Reviewing an antibody Fv against the RNase P protein: substitutions at the VH and VL contact surface

The target was the protein component of bacterial ribonuclease P, an RNA-containing enzyme that trims precursor tRNAs, from an unclassified gammaproteobacterium; the sequence may be one domain of it.

Target: MGKELTLSKNLRRKKLTKEMFGWSVFSVTSEVSVFFNTNNDNKNSILVSIPKKAVKEAHKRNLLRRKTKEVFRLNAKREKTIDYLVRFNKFAEGFEGSLEDFFKNV

Starting antibody Fv, VH then VL: VH: QVQLQESGPGLVAPSQSLSITCTVSGFSLTSYNVNWVRQPPGKGLEWLGMIELNGYTEYNSALKSRLSISKDNSKSQVFLKMNSLHTDDTARYYCARVEFGYLAYWGQGTTLTVSS VL: DIVLTQSPASLSASVGETVTITCRASGNVGLNVAWYQQKQGKSPQLLVYSASNLADGVPSRFSGSGSGTQYSLKINSLQPEDFGSYYCQHNYYNQTTFGGGTKLEIK

This is the structural model for those sequences.
């Protein structure tokens, strides 16, 4: 069977669900939180949630998504099987180092 | 209304095993993590462990060899089992529901006394 | 493992006073600190999460602050219902510990 690419699977996870707010959470910065939960899918996944009320400009939202997914791609341990929801409550700069540390230590 | 209620044996002898049940209502165990915390008389809170909505568990490293947490989603029950009881396991035992990563809802707790 | 050290262990104060309780972590826990109030004979109740956010229904006279390794809970203008014990807590990834507690008594 073909494997889905980790990034492409993560991009296909598109819908925020109520269950995700019952997951464990870690505050990476005052602007960025990660909800996370062990899964049975033998791979990591990521959803990035950036409400329009939190960041109004589309290009800024797209920048945050790209930065976040790149940090995930480079730092999430392959042996982990975790679903991540990275949620922004406003525009953030300088969060990448703290998010890297989170992925390396979770 | 979110409610959690602990029930257990009250009094047990040393070396026996403990089983405490947390019965929940107002939410589904498939949607929220649950933690166990105890408090010896006159002392502070001690985290025991947790169970995730998919059944994954983590434990306090100092107690890990004696603890087991499980649940039955269909009965809305979470179970704490502790083996090889000592008198210093005497405490009030709580279950608590996570919301936003913190223990937002607590049961009343149930007292366990370990005494010969 | 991260150790949380609360101070003071006990504190006497009068109604109307302002008090501050501190919590020091043995390592950086960022914003991942909560505060709980426990009245005598009752279950703990969440007061503050993520270092500074008040839980629903908590009076604005409570405030949390801090980052890194140093955290504080401040109670302005103490009321009779504020007496009891206070605990800080961290959840560093999937591990949790509580501070030793601070007992706040009426003077």
């Amino acid at each position: 069977m073909g494997k889905e690419l980790t990034l492409s699977k993560n991009l296909r996870r598109k819908k925020l669900t109520k269950e995700m707010f019952g997951w464990s959470v870690f505050s990476v910065t005052s602007e960025v939180s990660v909800f996370f939960n062990t899964n049975n899918d033998n791979k990591n996944s990521i959803l990035v949630s950036i409400p329009k009320k939190a960041v109004k400009e589309a290009h800024k939202r797209n920048l945050l998504r790209r930065k976040t997914k790149e940090v995930f791609r480079l730092n999430a341990k392959r042996e982990k099987t975790i679903d991540y929801l990275v949620r922004f409550n406003k525009f953030a700069e300088g969060f990448e180092g703290s998010l890297e540390d989170f992925f390396k230590n979770v | 209304q979110v409610q959690l209620q602990e029930s257990g044996p009250g009094l047990v002898a040393p070396s026996q095993s403990l089983s405490i049940t947390c019965t929940v209502s107002g939410f589904s165990l498939t949607s929220y993590n649950v933690n166990w915390v105890r408090q010896p008389p006159g002392k502070g809170l001690e985290w025991l462990g947790m169970i995730e909505l998919n059944g994954y568990t983590e434990y306090n490293s100092a107690l890990k060899s004696r603890l087991s947490i499980s649940k039955d989603n269909s009965k809305s029950q979470v179970f704490l089992k502790m083996n090889s009881l000592h008198t210093d396991d005497t405490a009030r035992y709580y279950c608590a529901r996570v919301e936003f990563g913190y223990l937002a809802y607590w049961g009343q707790g149930t007292t366990l006394t370990v005494s010969s | 493992d991260i150790v949380l050290t609360q101070s003071p262990a006990s504190l006497s104060a009068s109604v109307g006073e302002t008090v501050t309780i501190t919590c020091r972590a043995s390592g950086n826990v960022g914003l991942n600190v909560a505060w709980y109030q426990q009245k005598q004979g009752k279950s703990p109740q969440l007061l503050v999460y993520s270092a500074s956010n008040l839980a629903d229904g908590v009076p604005s006279r409570f405030s949390g602050s801090g980052s890194g390794t140093q955290y504080s809970l401040k109670i302005n203008s103490l009321q009779p219902e504020d007496f009891g014990s206070y605990y800080c807590q961290h959840n560093y990834y999937n591990q949790t510990t509580f501070g030793g507690g601070t007992k706040l008594e009426i003077k």

Every structure and outcome here was computed, not measured: the verdicts come from a model's own scoring of the interface, and whether any of these designs binds is unknown. Residues are numbered sequentially along each chain. "The parent" means the running best, to which each mutant was compared.

The site combined a helical stretch around target E19 and G22, neighboring strands carrying F26, S27, N37 and T38, and a C-terminal patch of F102, N105 and V106. In the starting model, VH covered the helix and the N37/T38 edge. VH E52 hydrogen-bonded to T38 through both its side chain and backbone, VH N54 also reached the T38 backbone, and VH L53 packed against W23 and N37. VL lay over the middle strand, where VL N32 touched F26 and S27, and VL Y93 reached F26 and the C-terminal patch.

The first mutant joined VH T30K/Y56Q to VL N32S. In the presence of these substitutions, predicted binding to the target appeared diminished, and the parent stayed. T30 had only grazed target E19, while Y56 had packed on T38 and VL N32 had both packed on F26 and S27 and hydrogen-bonded to the S27 backbone. No reliable placement was modelled for the new side chains. Serine is polar like asparagine but shorter, so it may have failed to span the same distance to S27.

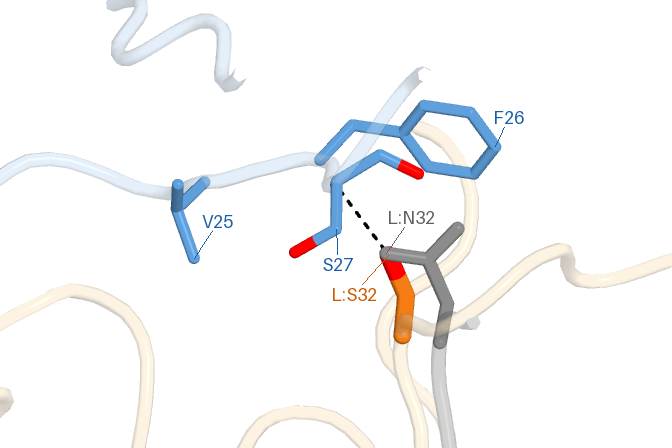
VL N32S beside target V25, F26 and S27, with the old side chain in gray, the new one in orange and the target in blue. In every panel, a dashed line is a polar contact in that particular model; the discussion ignores those that don't recur across predictions.

The second mutant carried VH S31P/G101L with VL N32S. It was predicted to lose a great deal of affinity for the target, so the parent was kept. S31 had lightly touched target E19 and G22, and G101 had lightly touched W23 and V25. The model did not settle on contacts for the replacements. Leucine brought bulk to a position where glycine had none, a plausible source of crowding, though the three changes cannot be separated.

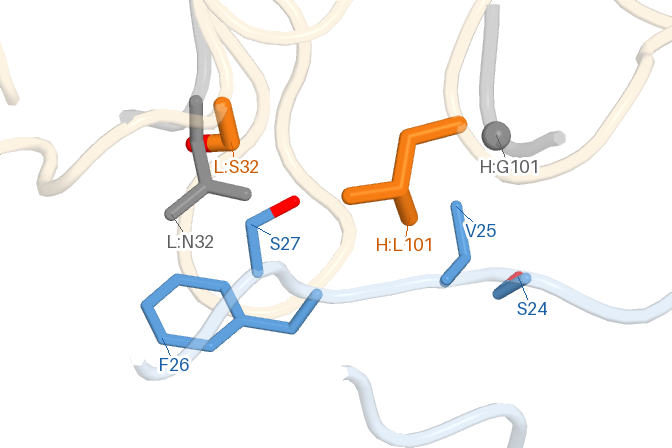
VL N32S and VH G101L, laid onto the earlier design's pose, near target S24, V25, F26 and S27.

Next came VH T30A/N33Q with VL N32R. The model suggested that this combination left affinity far lower than before, and the parent was unchanged. VH N33 had paired backbone to backbone with target G22, and VL N32 had held F26 and S27. Neither replacement was given a dependable contact. Arginine is long and charged, probably a poor stand-in for a compact neutral amide beside F26.

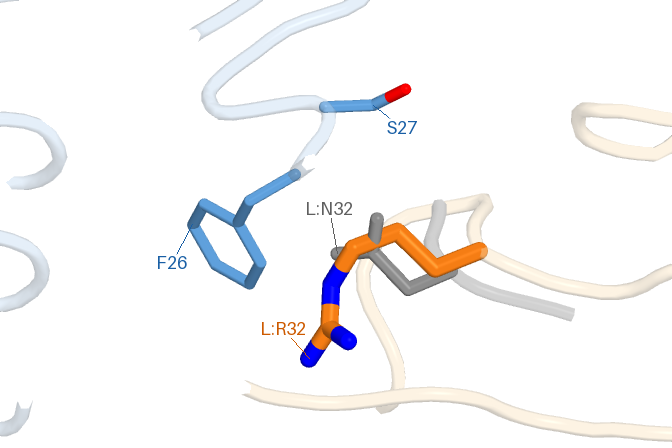
VL N32R facing target F26 and S27.

The fourth mutant was VH N54Q/Y56F with VL Y93Q. In the presence of these substitutions, predicted binding appeared about unaffected, and the parent was retained. Q54 gave up the bond to the T38 backbone for one to target N40. F56 still packed on T38 and added N40, so the lost tyrosine hydroxyl had no visible cost there. VL Q93 kept only slight contact with F26 and N105, where tyrosine had also covered F102 and V106. Gains near N40 may have offset that loss.

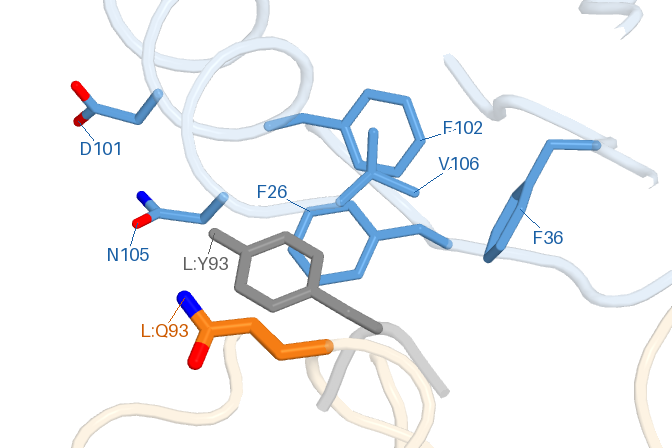
VL Y93Q with target F26, F36, D101, F102, N105 and V106.

Then VH S31T/N33A/L53I was tried. This mutant was predicted to lose affinity for the target, and the parent stood. S31 had lightly touched target E19 and G22, N33 had made its backbone pairing with G22, and L53 had packed on W23 and N37. The model offered no trustworthy pose for the replacements. The contacts do not explain the drop: the N33 bond did not involve its side chain, and isoleucine is as greasy as leucine.

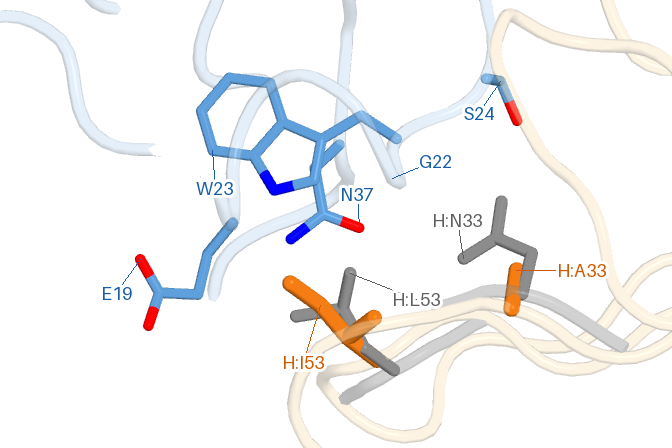
VH L53I and N33A around target E19, G22, W23, S24 and N37.

The following mutant combined VH T30S/Y32F with VL N32K. The model suggested that it left affinity much lower than before, and the parent remained. VH Y32 had packed on target G22, and losing its hydroxyl was a modest edit, as was T30S beside E19. VL N32K was more drastic, putting a long, charged chain where asparagine had met F26 and S27. That charge is a likely contributor, but no pose was firm enough to show it.

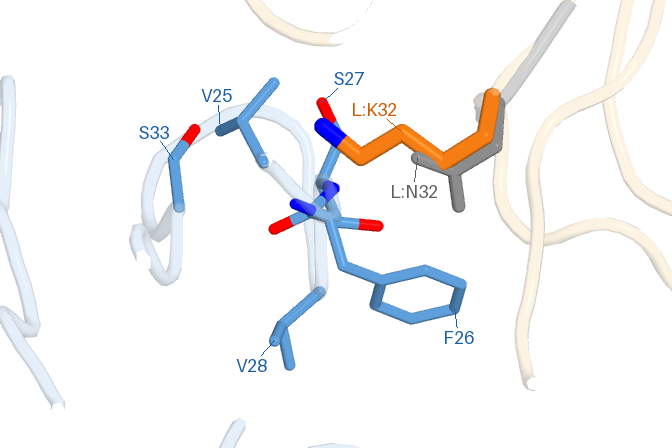
VL N32K, laid onto the earlier design's pose, near target V25, F26, S27, V28 and S33.

VH E52A came with VL Y92F. In the presence of both, predicted binding to the target appeared diminished, so neither was carried forward. E52 had supplied hydrogen bonds to the side chain and backbone of target T38, while VL Y92 had packed on F26. Alanine cannot form those side-chain bonds, which plausibly accounts for some of the loss. Phenylalanine kept the ring at 92, but its share was not isolated, and the mutant's own contacts were unresolved.

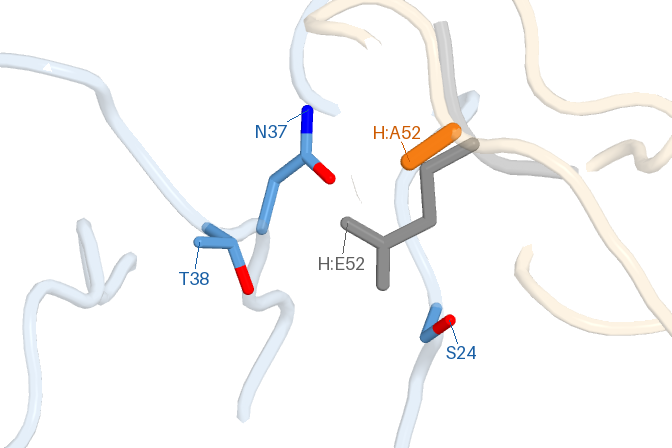
VH E52A near target S24, N37 and T38.

The next mutant paired VH N33T with VL N32F. It was predicted to lose much of its affinity for the target, and the parent was kept. At VL 32 an aromatic ring replaced the amide that had bonded to the S27 backbone and packed on F26 and S27. Phenylalanine might suit F26, but it cannot replace the hydrogen bond, a reasonable inference for part of the loss. Threonine at VH 33, formerly paired with G22, was equally without a settled contact.

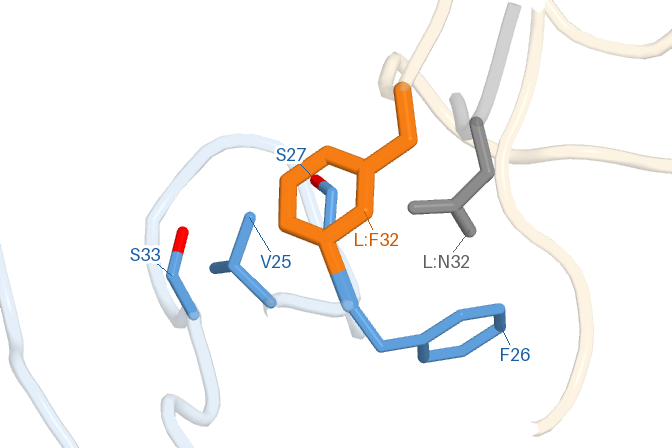
VL N32F near target V25, F26, S27 and S33.

VH N33E/G101L was then joined to VL S50N. The model suggested that this trio left affinity far lower than before, with no change of parent. N33 had paired with the target G22 backbone, G101 had sat lightly against W23 and V25, and VL S50 had hydrogen-bonded to S27. None of the new side chains was placed with confidence. Leucine's added bulk at 101 may again have been hard to fit, but the substitutions at 33 and 50 could equally have contributed.

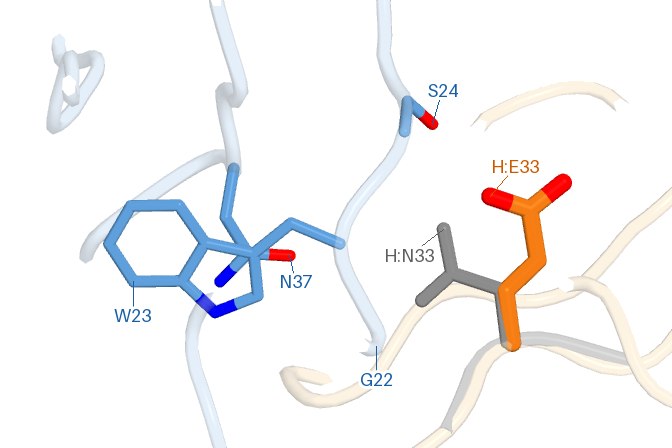
VH N33E, laid onto the earlier design's pose, near target G22, W23, S24 and N37.

The tenth mutant changed three neighbors in CDR-H2: VH E52Q/L53T/N54S. In the presence of this set, predicted binding appeared greatly enhanced, and all three became part of the parent. Q52 held both bonds to target T38 and added a bond and packing to N37. T53 exchanged greasy packing on W23 and N37 for a hydrogen bond to N37. S54 kept the T38 backbone bond, packed on N39 and used its own backbone to bond N40. Elsewhere, VH Y32 gained packing on E19, V98 packed on G22 and VL N94 bonded to S24, while the N33 pairing with G22 disappeared. Short or neutral polar groups probably suit this polar edge better, though no single change can claim the gain.

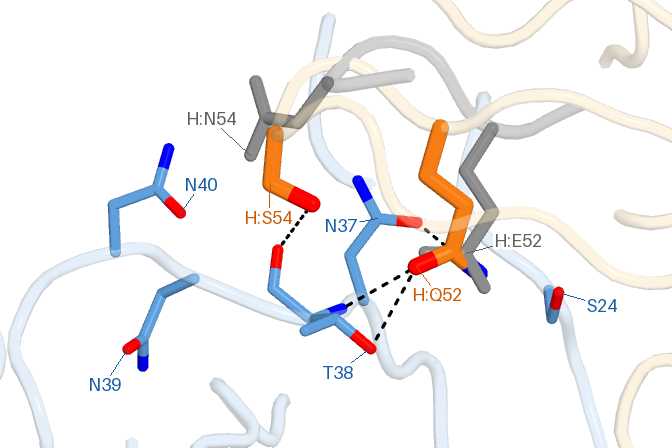
VH E52Q and N54S along target S24, N37, T38, N39 and N40.

On that parent, VH V98L/F100M was combined with VL G30I. This mutant was predicted to gain affinity for the target, and it became the new parent. L98 packed on target G22 as valine had, and M100 kept both the packing and the backbone pairing with F21 that F100 had made. VL I30 added packing on S27 and T29, where glycine had made no steady contact; that new nonpolar surface may have helped. Near T38, VH Q52 and S54 gained packing and S54 a side-chain bond, while Q52 let go of N37 and S31 lost its packing on E19.

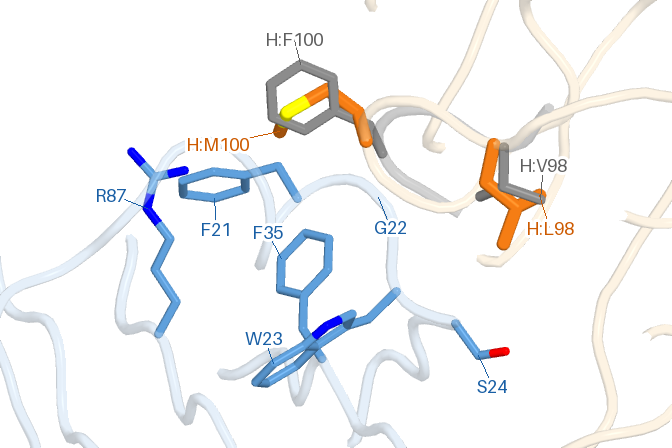
VH F100M and V98L around target F21, G22, W23, S24, F35 and R87.

VH S31A/S54G was next tested with VL Y93R. The model suggested that this mutant left affinity lower than before, and the parent was unchanged. A31 actually packed on target E19, where serine had only touched it. G54, however, lost the bonds and packing around T38, N39 and N40 but for a faint contact with N40, as expected of a residue without a side chain. VL R93 bonded to N105 and its backbone but abandoned F26, F102 and V106.

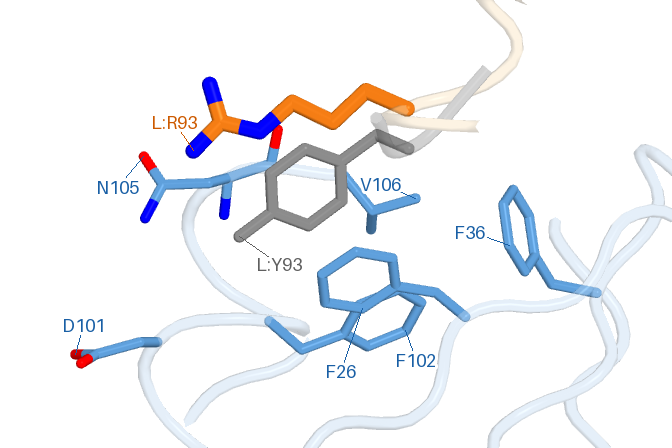
VL Y93R with target F26, F36, D101, F102, N105 and V106.

Another mutant brought together VH Y56H and VL N32W/Y93M. In the presence of these substitutions, predicted binding to the target appeared diminished, and none was kept. H56 still packed on target T38, and M93 still covered F26, F102 and N105, losing only V106. The clearest change was at VL 32: tryptophan packed on V25 and S27 but lost both of asparagine's bonds to S27, a loss its larger ring may not have repaid. S54 also shifted from the T38 side chain to its backbone.

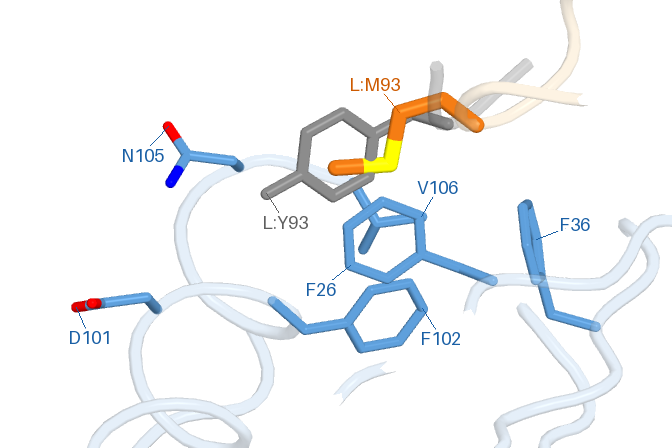
VL Y93M with target F26, F36, D101, F102, N105 and V106.

VH M50Y then joined VL N91L/Y93R. This mutant was predicted to lose affinity for the target, leaving the parent in place. Y50 touched S24 as faintly as methionine had, and L91 gained packing on V25. R93 kept packing on N105 but again left F26, F102 and V106; a charged chain is probably a weak match for that largely nonpolar patch. VH Q52 regained N37 but lost its packing on T38.

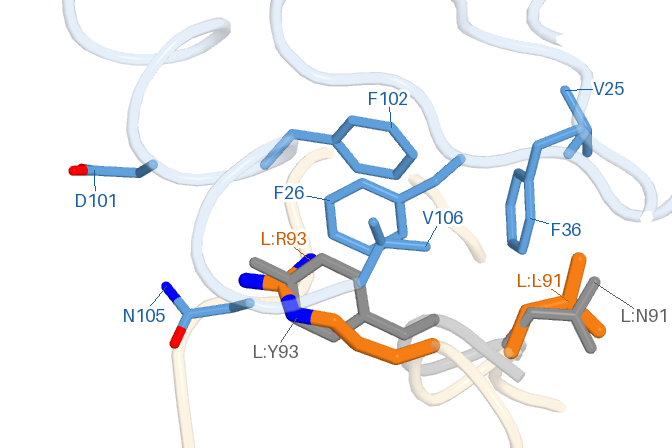
VL Y93R and N91L near target V25, F26, F36, D101, F102, N105 and V106.

The next mutant carried VL L31T/T96L. The model suggested that this pair left affinity higher than before, and both substitutions entered the parent. T31 gave up the packing of leucine on target S30 and only lightly touched S27, while position 96 had no steady target contact before or after. VL N91, itself unchanged, gained a hydrogen bond to the V25 backbone. That bond may have helped, but the contacts do not show which substitution, if either, brought it about.

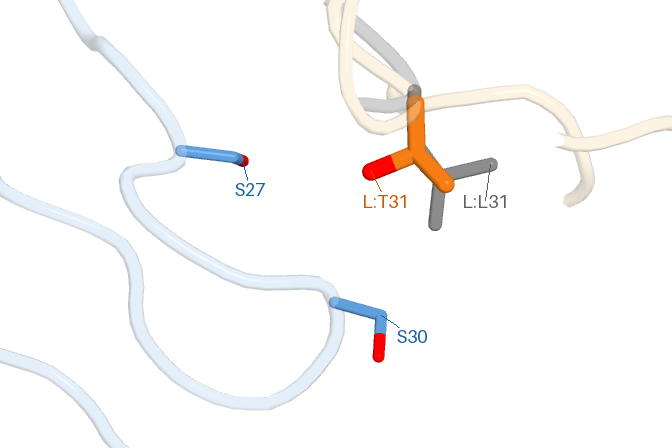
VL L31T near target S27 and S30.

That mutant was the overall best, predicted to bind far better than the starting design. It carried VH E52Q/L53T/N54S/V98L/F100M and VL G30I/L31T/T96L.

Final antibody Fv, VH then VL: VH: QVQLQESGPGLVAPSQSLSITCTVSGFSLTSYNVNWVRQPPGKGLEWLGMIQTSGYTEYNSALKSRLSISKDNSKSQVFLKMNSLHTDDTARYYCARLEMGYLAYWGQGTTLTVSS VL: DIVLTQSPASLSASVGETVTITCRASGNVITNVAWYQQKQGKSPQLLVYSASNLADGVPSRFSGSGSGTQYSLKINSLQPEDFGSYYCQHNYYNQLTFGGGTKLEIK

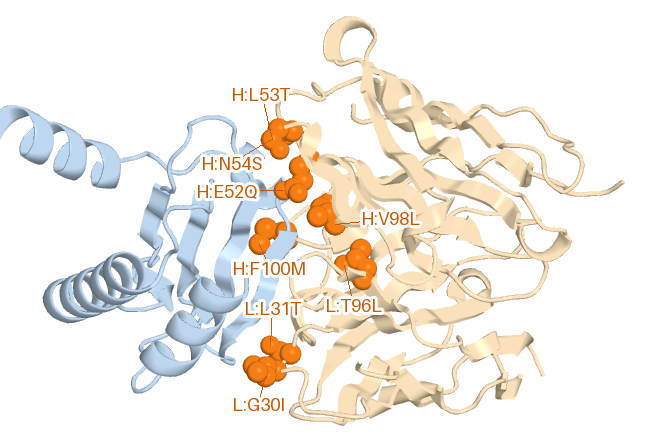
The whole final complex, with the target in pale blue, the binder in pale orange and the side chains that differ from the start as orange spheres.

For this target, the predictions favored a polar VH edge and a mixed VL surface. Along N37 to N40, VH 52 appeared to want a neutral side chain that can hydrogen-bond: glutamine came with a large gain, alanine with a loss. Threonine at VH 53 and serine at VH 54 arrived in that same gain, while isoleucine at 53 and glycine at 54 sat in weaker mutants. VH 56 should keep a side chain that packs on T38; phenylalanine was tolerated in company, whereas mutants with glutamine or histidine fell.

On the VL side, N32 is best left alone. Serine, arginine, lysine, phenylalanine and tryptophan all appeared in losing combinations, consistent with a need for a compact amide that can both bond to S27 and pack. Y93 is worth keeping for its reach across F26, F102, N105 and V106: both arginine mutants and the methionine one declined, though glutamine once passed without clear cost. Isoleucine at VL 30 added useful-looking nonpolar contact with the strand.

At the helix, VH L98 and M100 were compatible with packing on G22 and F21. VH N33 is safer unchanged, since every mutant altering it declined, and so is G101, where leucine twice accompanied large losses. These cautions remain provisional, because every mutant changed more than one residue.